# Side-chain substitutions in a nanobody against HypA

The site on hydrogenase maturation factor HypA, from an Altiarchaeales archaeon, poses a mixed chemical problem. Aliphatic and aromatic side chains lie among charged ones across helices, loops and strands, so a binder must cover nonpolar surface without leaving buried polar groups unpaired. All structures and substitution effects described here are computed predictions, not measurements.

Target sequence: MQMHEFSIAADIVDSAIKEAEDHKAKKIKEILLEIGQLTLINPEQLEFAIQSTASDTIADGLKIRIEILPVEIECEEKHRNKVEYRGKDYFLFLSELKCPECGKPVRIISGKECILKRIVAE

Starting nanobody, 118 residues: QVQLVQSGGGLVQAGGSLRLSCAASVRLSDLILIGWYRQAPGKQRELVADITSFGRTIYADSGKGRFTISRDNAKNTVYLQMNRLKPEDTAVYYCHAISYDNPGESAWGQGTQVTVSS

The predicted pose of the binder on its target:
């Protein structure tokens, strides 16, 4: 079991509760998370950790929706492309990244997200 | 360009412990991963441990249960705690990182000798 999902879950729940309390809400019903593929966060483990952390809070029993964001790259010619990471050798995947249009080196512009995008509260 | 400054290492008797450090010239949040490889004489360089920007750890089987990778984001530094060292752990240990800005160009530290005597 990887402990980092519980640390991330604690941060997410704390943020959601603070935002809800700032708006005088009494109950959090749902959250939407955007999780980039490069974070290597396991969505099922994260969901479990959030539900566990939310127990006995205003977020108890919340519905959790997770959107996985693909890796997006950009080369110096400003070609933007989405690339798929399918869980193979992580180092090899990263070391072979090149622009599919021109073959030039790239930077990663999306895929590192761990964002609490939306809170539904009452 | 990411620069990695290694410290730690040395000579230790079997069963002992060492802690390796690697300070990055950038924030750890700018790195996709950072960790250690090692190379024993006559062998290829092999993964020891990696940690991602969100704290997921990846361990090679050879050190699993004995080695722990951790980080201090405030110091831009990662650590490898090596316990119950064996003569087979004798190698040069290299810090390694990949950045979001240039993932195709890995950064490597200069290497730190670890020698485990029987």
């Amino acid at each position: 079991m990887q402990m980092h999902e519980f640390s991330i879950a604690a941060d997410i729940v704390d943020s959601a509760i603070k935002e809800a309390e700032d708006h005088k809400a009494k109950k959090i019903k749902e959250i939407l998370l955007e999780i980039g593929q490069l974070t290597l966060i396991n969505p099922e483990q994260l969901e479990f950790a959030i539900q566990s952390t939310a127990s006995d809070t205003i977020a108890d029993g919340l519905k959790i929706r997770i959107e996985i964001l693909p890796v997006e790259i950009e080369c110096e010619e400003k070609h933007r492309n989405k690339v798929e990471y399918r869980g193979k050798d992580y180092f090899l995947f990263l070391s072979e990244l090149k622009c599919p249009e021109c073959g030039k080196p790239v930077r990663i512009i999306s895929g590192k997200e761990c964002i609490l995008k939306r809170i539904v509260a009452e | 360009q990411v620069q990695l400054v290694q410290s730690g290492g040395g000579l230790v008797q079997a069963g002992g412990s060492l802690r390796l450090s690697c300070a990055a010239s950038v924030r750890l949040s700018d790195l996709i991963l950072i960790g250690w490889y090692r190379q024993a004489p006559g062998k290829q360089r092999e993964l020891v441990a990696d940690i991602t920007s969100f704290g997921r750890t990846i361990y090679a089987d050879s050190g699993k249960g004995r080695f722990t990778i951790s980080r201090d984001n405030a110091k831009n530094t990662v650590y490898l705690q090596m316990n119950r060292l064996k003569p087979e752990d004798t190698a040069v240990y290299y810090c390694h990182a990949i950045s979001y800005d240039n993932p195709g160009e890995s950064a490597w530290g200069q290497g730190t000798q670890v020698t485990v005597s029987s």

Numbering is sequential along each chain and follows no antibody scheme. Every substitution is in the binder, and each mutant is compared with the parent sequence, meaning the best design at that point.

## F54M/I98L

The F54M/I98L mutant is predicted to bind worse. In the parent, Phe54 of CDR2 rests against target Ile8, Thr39, Ile41 and Cys114, while Ile98 of CDR3 meets target Phe91 and Leu94. Both replacements remain hydrophobic, which suggests that shape matters, but the mutant cannot be placed reliably and the two effects cannot be separated.

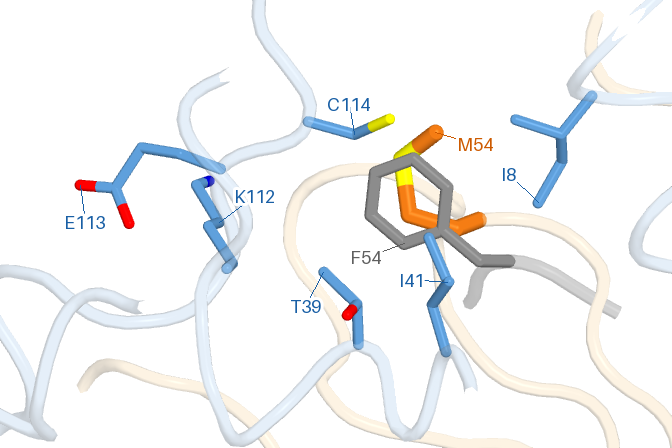
F54M near target Ile8, Thr39, Ile41 and Cys114, with the old side chain gray, the new one orange and target residues blue. These views use one predicted model apiece and draw its polar contacts as dashes; the text goes by what most predictions agree on, which may be fewer bonds.

## P103A

The predicted change in binding for P103A is negligible. Alanine keeps this CDR3 proline's contacts with target Leu97 and Ile108 and adds a backbone hydrogen bond to target Val106. Binder Leu33 and Tyr37 also reach target Leu94 and Phe91, respectively. The proline ring appears dispensable, but the added contacts bring no clear benefit and the parent is retained.

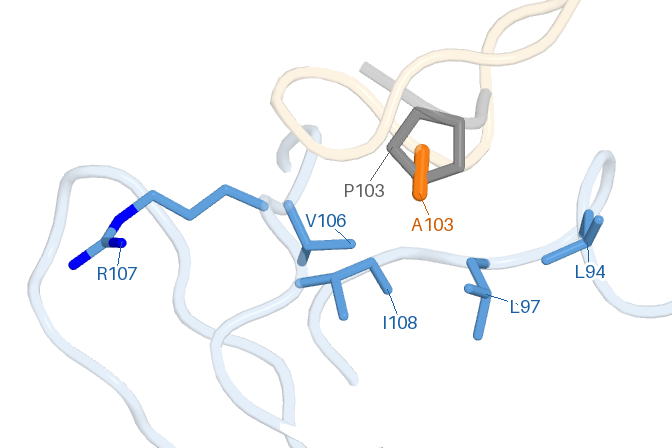
P103A beside target Leu97, Val106 and Ile108.

## Y100W

Y100W is estimated to leave binding about the same. Like tyrosine, tryptophan at this CDR3 position lies against target Leu38, Ile108 and Lys112 and pairs its backbone with that of Ile108. The larger ring finds no new partner and is not adopted.

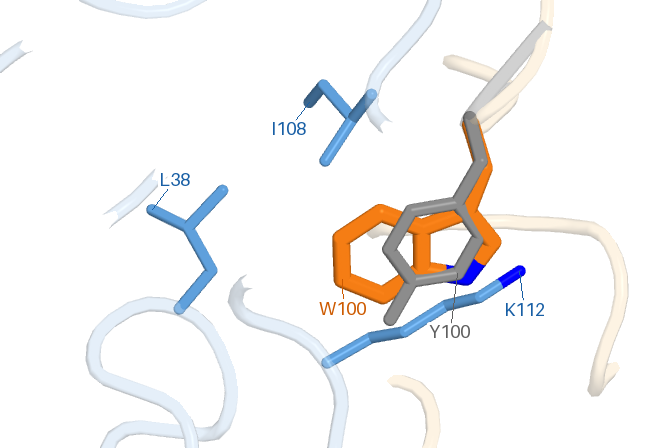
Y100W with target Leu38, Ile108 and Lys112.

## L33Q/Y100G

L33Q/Y100G amounts to a large downgrade in predicted binding, and no dependable complex emerges. Glutamine puts a polar amide where Leu33 of CDR1 touches target Tyr90. Glycine removes the ring that covers target Leu38, Ile108 and Lys112, and may loosen the hydrogen-bonded backbone. Either substitution could account for the loss.

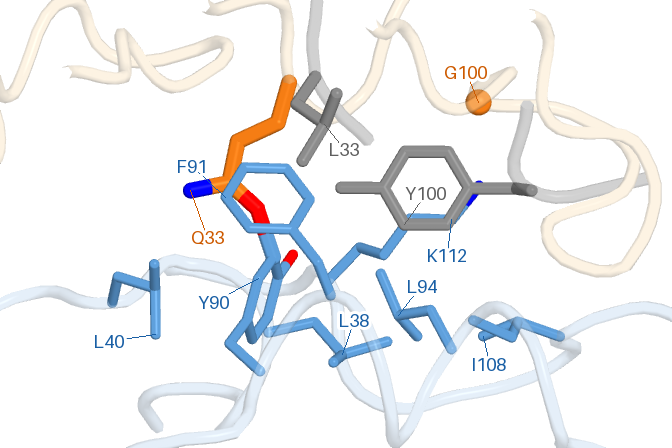
L33Q/Y100G among target Leu38, Tyr90, Ile108 and Lys112.

## L33W/R56L

Swapping in L33W/R56L is expected to give a much weaker binder. In the parent, Arg56 of CDR2 contacts target His4 and Leu40, hydrogen-bonds to the Leu40 backbone and forms a salt bridge with target Glu5. Leucine can make neither polar interaction, while tryptophan at binder position 33 may crowd target Tyr90. The mutant's placement is too uncertain to distinguish these explanations.

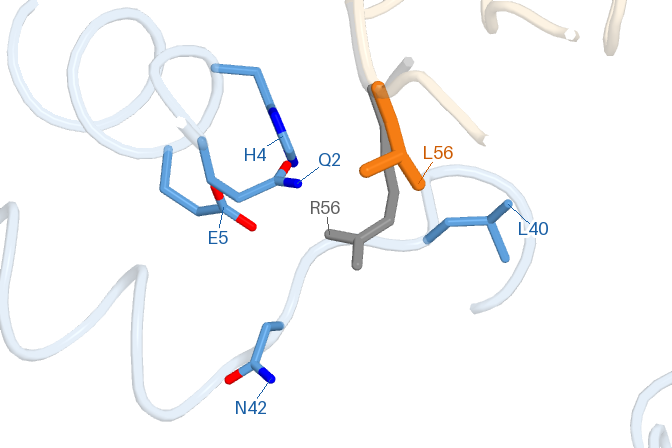
R56L beside target His4, Glu5 and Leu40.

## F54I/D101M

F54I/D101M weakens predicted binding and leaves the binding mode unresolved. A branched chain replaces the flat ring beside target Ile8 and Ile41, and methionine replaces a CDR3 aspartate that only grazes target Val106 and Arg107. Ring loss at position 54 again accompanies a decline, although removing a negative charge near Arg107 could also contribute.

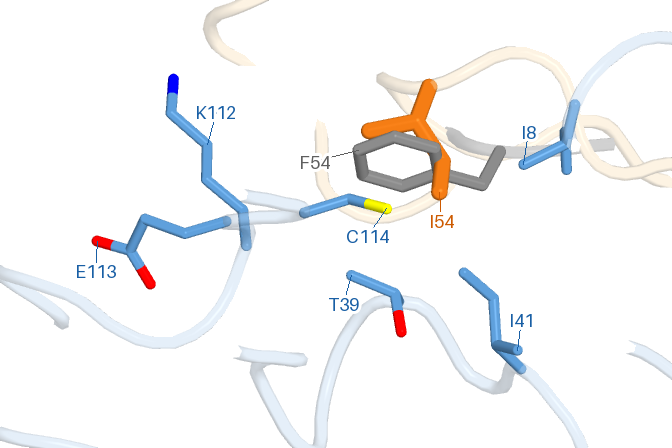
F54I near target Ile8, Thr39, Ile41 and Cys114.

## L33E/I98V

For the L33E/I98V mutant, the modelled interface is far worse, with no trustworthy arrangement of the two chains. Glutamate brings a charge to the nonpolar contact with target Tyr90, and valine shortens the side chain facing target Phe91 and Leu94. Both plausibly impair coverage of the same helix.

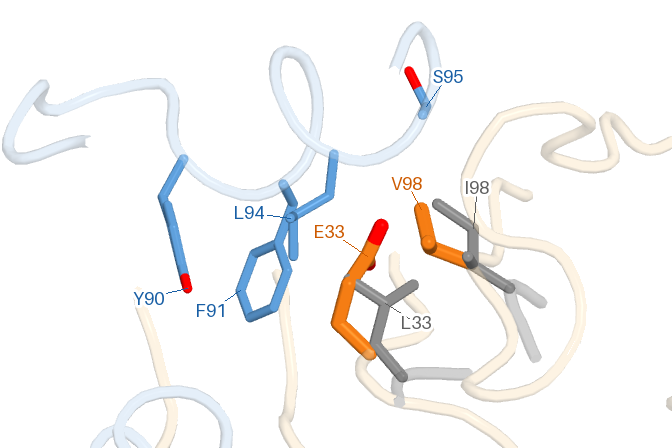
L33E/I98V facing target Tyr90, Phe91 and Leu94.

## I32V/T57L

Computed binding shows essentially no change for I32V/T57L. Valine in CDR1 preserves the contacts with target Tyr90 and Leu94. Leucine in CDR2 gives up threonine's hydrogen bonds to target Gln2 without finding a stable partner, and binder Thr52 loses contact with target Leu40. Those hydrogen bonds seem to contribute little. The starting design remains the parent sequence.

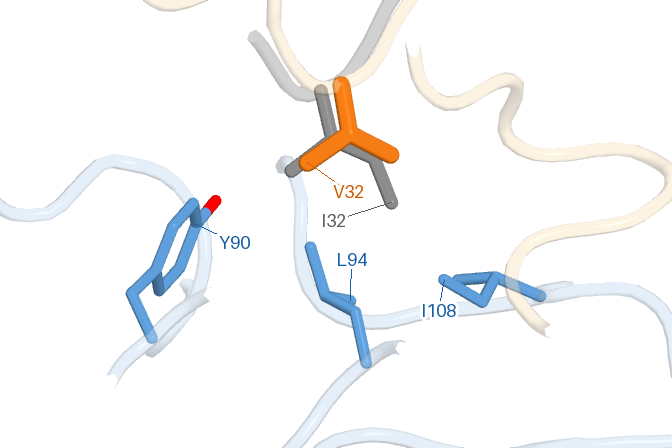
I32V with target Tyr90, Leu94 and Ile108.

## I98F

I98F is estimated to boost binding. Phenylalanine keeps isoleucine's partners, target Phe91 and Leu94, but offers a broader face that probably fits them more closely. Binder Ile32, Tyr37 and Asp50 gain contacts with target Leu38, Phe91 and Tyr90, respectively, while binder Tyr100 releases Leu38. The substitution is carried forward.

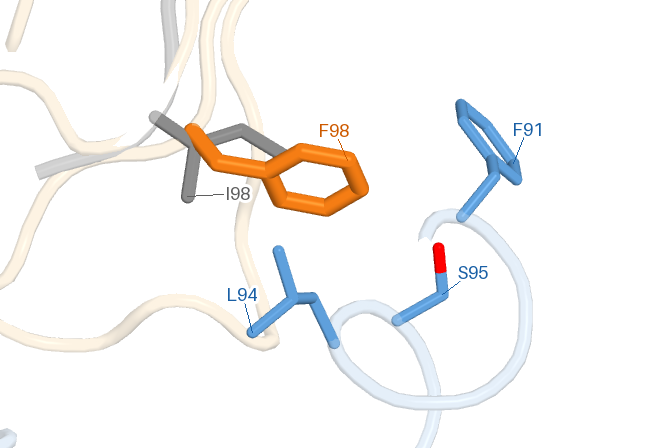
I98F against target Phe91, Leu94 and Ser95.

## T52F

T52F can be read as an upgrade to predicted binding. Threonine at this CDR2 position reaches only target Leu40, whereas phenylalanine spans Leu40 and target Tyr90. Bridging the loop and helix with one nonpolar ring is a likely source of the gain, even though binder Ile32 loses target Leu38. The parent sequence now carries T52F/I98F.

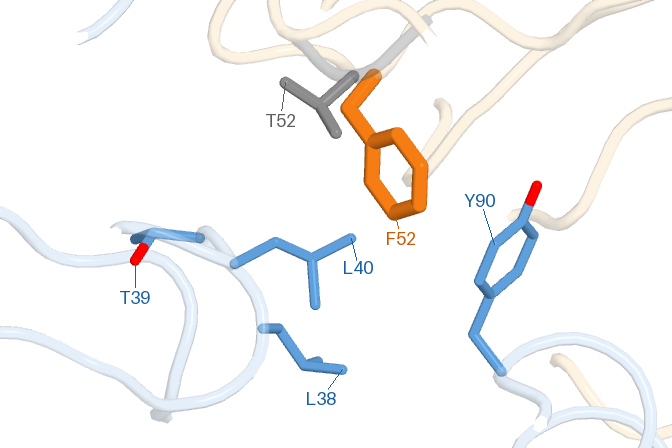
T52F with target Leu38, Thr39, Leu40 and Tyr90.

## I58Y

Introducing I58Y is expected to give an about equally good binder. Ile58 of CDR2 already touches target Tyr90, and tyrosine adds target Leu40. Binder Phe52 covers both residues, so the extra contact may be redundant. Isoleucine is retained.

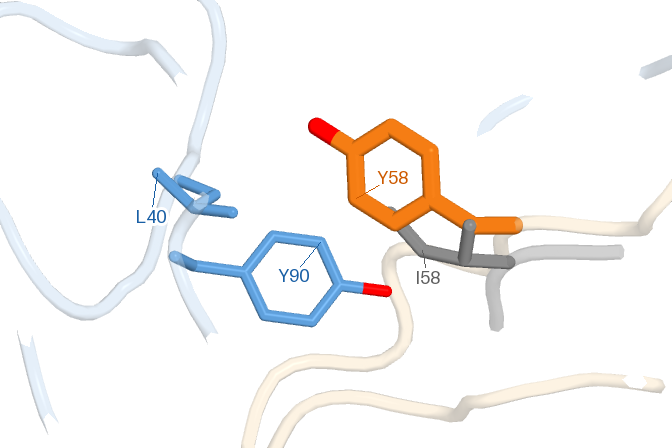
I58Y beside target Leu40 and Tyr90.

## R56G

R56G leaves predicted binding much as it is. Glycine merely brushes target Met3, giving up the salt bridge to target Glu5, the backbone hydrogen bond and the contacts with target Gln2, His4 and Leu40. The cost of desolvating and ordering arginine may offset those interactions. Although obtained in a different parent, this result points toward Trp33 as the problem in L33W/R56L.

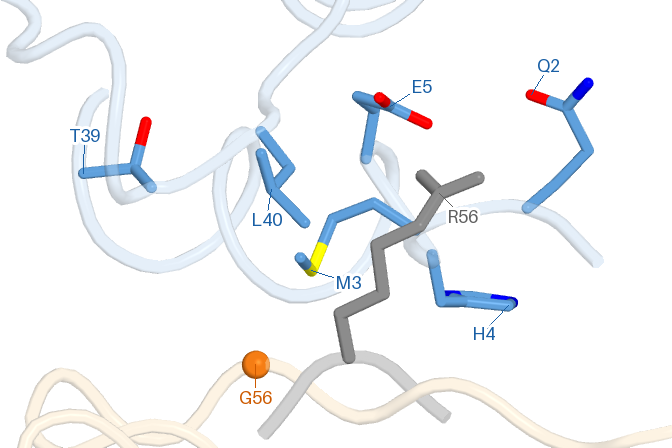
R56G near target Met3, His4, Glu5 and Leu40.

## L33M/F54R

The L33M/F54R mutant is predicted to bind far worse and has no well-defined docking geometry. Arginine brings a charge to the largely nonpolar patch around target Ile8, Ile41 and Cys114, while methionine offers target Tyr90 a more flexible partner than leucine. The charge is the more drastic chemical change, but its effect is not isolated.

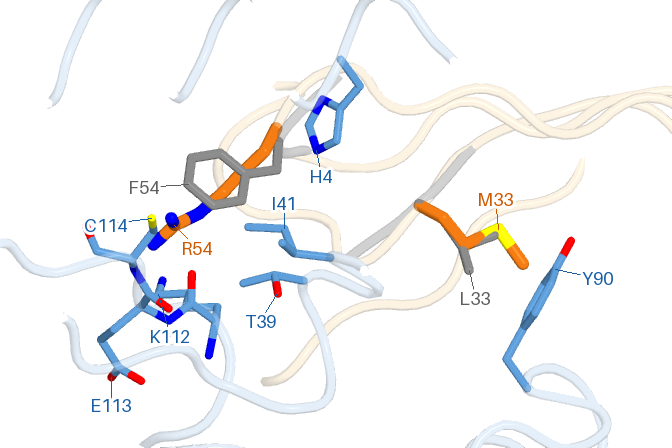
L33M/F54R superimposed on the parent's pose, with target Thr39, Ile41, Tyr90 and Cys114.

## R56Y

The computed change in binding for R56Y is negligible. Tyrosine preserves arginine's packing with target Gln2, His4 and Leu40 but lacks its salt bridge and hydrogen bond. Together with R56G, this suggests that the position requires neither charge nor bulk. The parent keeps Arg56.

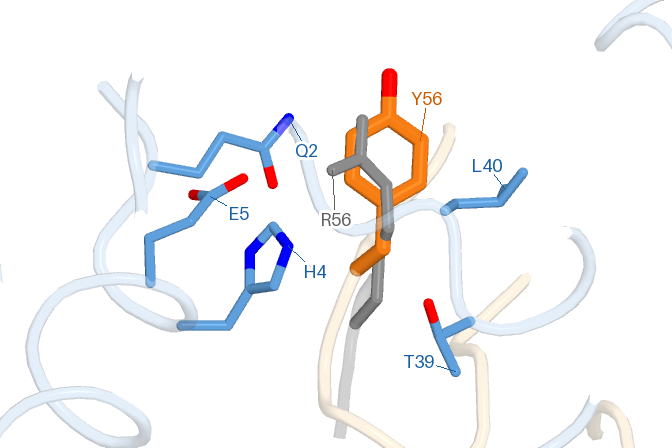
R56Y with target Gln2, His4, Glu5 and Leu40.

## F54Y/Y100F

F54Y/Y100F is estimated to improve binding. Binder Tyr54 holds target Thr39, Ile41 and Cys114 but no longer reaches Ile8. Binder Phe100 retains target Ile108 and Lys112 along with the backbone hydrogen bond, and binder Ile32 regains target Leu38. One ring gains a hydroxyl and the other loses one, and the contacts do not show which matters. Both substitutions join the parent sequence.

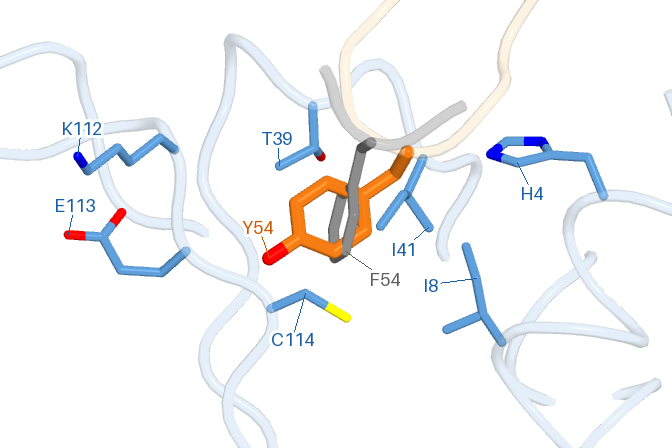
F54Y among target Ile8, Thr39, Ile41 and Cys114.

## F98L

F98L represents a severe downgrade in predicted binding. Leucine still touches target Leu94 but loses target Phe91, as does binder Tyr37. The contact of binder Ile32 with target Leu38 also disappears, along with a backbone hydrogen bond between binder Asn102 and target Val106. The ring at position 98 appears to support the surrounding interface better than an aliphatic chain does.

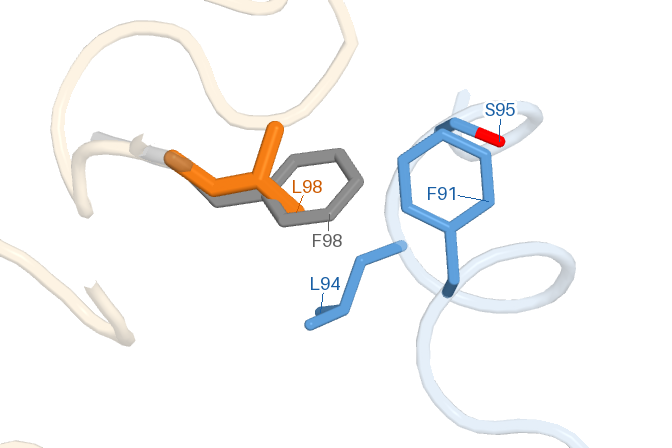
F98L facing target Phe91, Leu94 and Ser95.

## F52M

Swapping in F52M is expected to yield a weaker binder. Methionine reaches the same target residues, Leu40 and Tyr90. Binder Ile32 loses target Leu38, while binder Tyr54 gains hydrogen bonds to the backbone of target Lys112 and Cys114. The contacts alone do not explain the decline, though a rigid ring may fill this space better than a flexible chain.

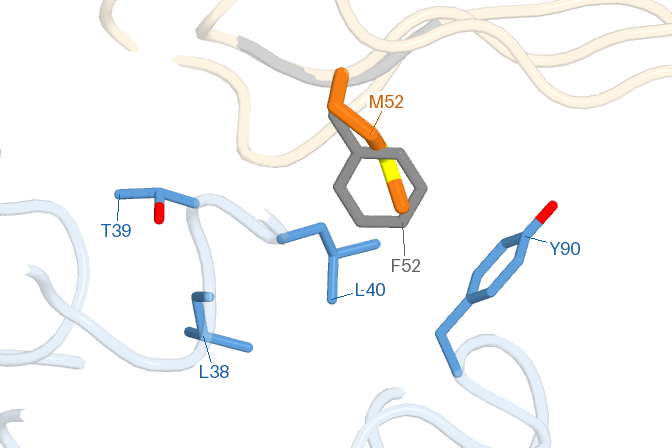
F52M near target Leu38, Thr39, Leu40 and Tyr90.

## G55R

G55R weakens modelled binding. Gly55 of CDR2 makes only marginal contact with target His4, and arginine adds a hydrogen bond to target Ser7. However, binder Tyr54 loses target Ile41 and binder Ile32 loses target Leu38, suggesting that the new polar contact comes at the expense of more useful packing.

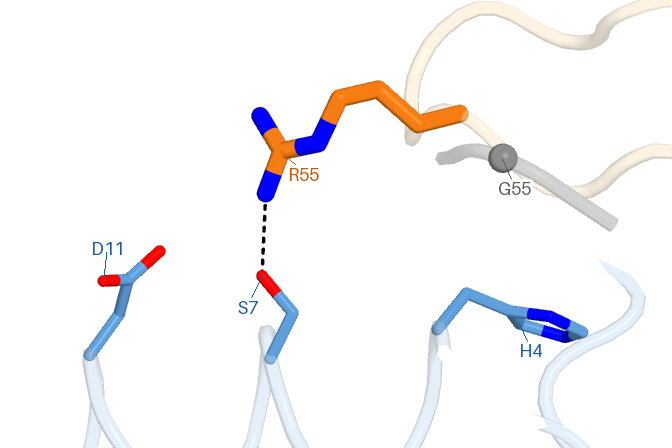
G55R beside target His4, Ser7 and Asp11.

## I32V/F52M

For the I32V/F52M mutant, predicted binding is worse. Valine keeps target Leu94 but loses Leu38, and methionine keeps target Leu40 but loses Tyr90. Because F52M is unfavorable alone and I32V is tolerated in an earlier pairing, methionine may be enough to explain the result.

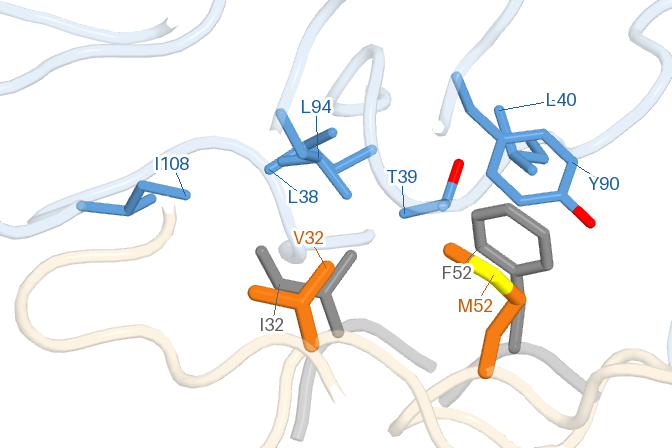
I32V/F52M with target Leu38, Leu40, Tyr90 and Leu94.

## T52F/F54Y/I98F/Y100F

The best design overall carries T52F/F54Y/I98F/Y100F. Its interface is modelled with confidence, and it is predicted to bind far better than the starting nanobody.

Final sequence: QVQLVQSGGGLVQAGGSLRLSCAASVRLSDLILIGWYRQAPGKQRELVADIFSYGRTIYADSGKGRFTISRDNAKNTVYLQMNRLKPEDTAVYYCHAFSFDNPGESAWGQGTQVTVSS

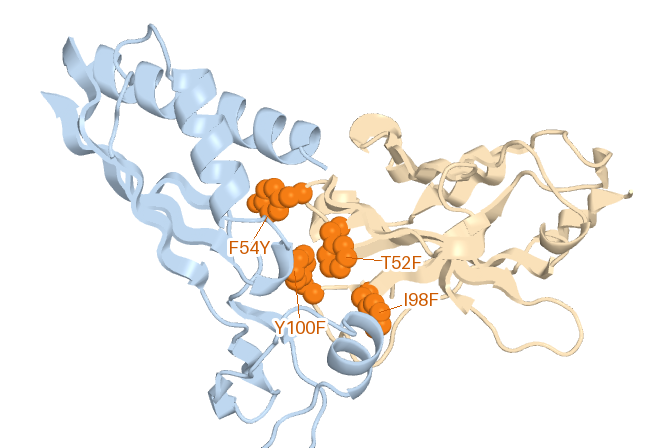
The whole final complex, with the target pale blue, the binder pale orange and side chains that differ from the start as orange spheres.

## What the predictions favor

The predictions favor aromatic coverage of HypA's nonpolar surface. The clearest cases are binder Phe98 against target Phe91 and Leu94, and binder Phe52 between target Leu40 and Tyr90. Rings also appear to suit binder position 54, beside target Ile41 and Cys114, and position 100, whose backbone pairs with target Ile108. The preference for Tyr54 and Phe100 is established only as a pair. Binder Ile32 and Leu33 supply aliphatic packing nearby, and every replacement of Leu33 accompanies a large predicted loss, though always alongside another substitution.

The predictions disfavor leucine at binder position 98, methionine at 52 and arginine in place of Gly55. With less certainty, they also disfavor polar or bulky residues at 33 and ring removal at 54 or 100. Positions 56, 57, 58 and 103 tolerate some change without benefit. Added hydrogen bonds do not by themselves improve predicted binding here, so the favored designs preserve the fit of the central rings.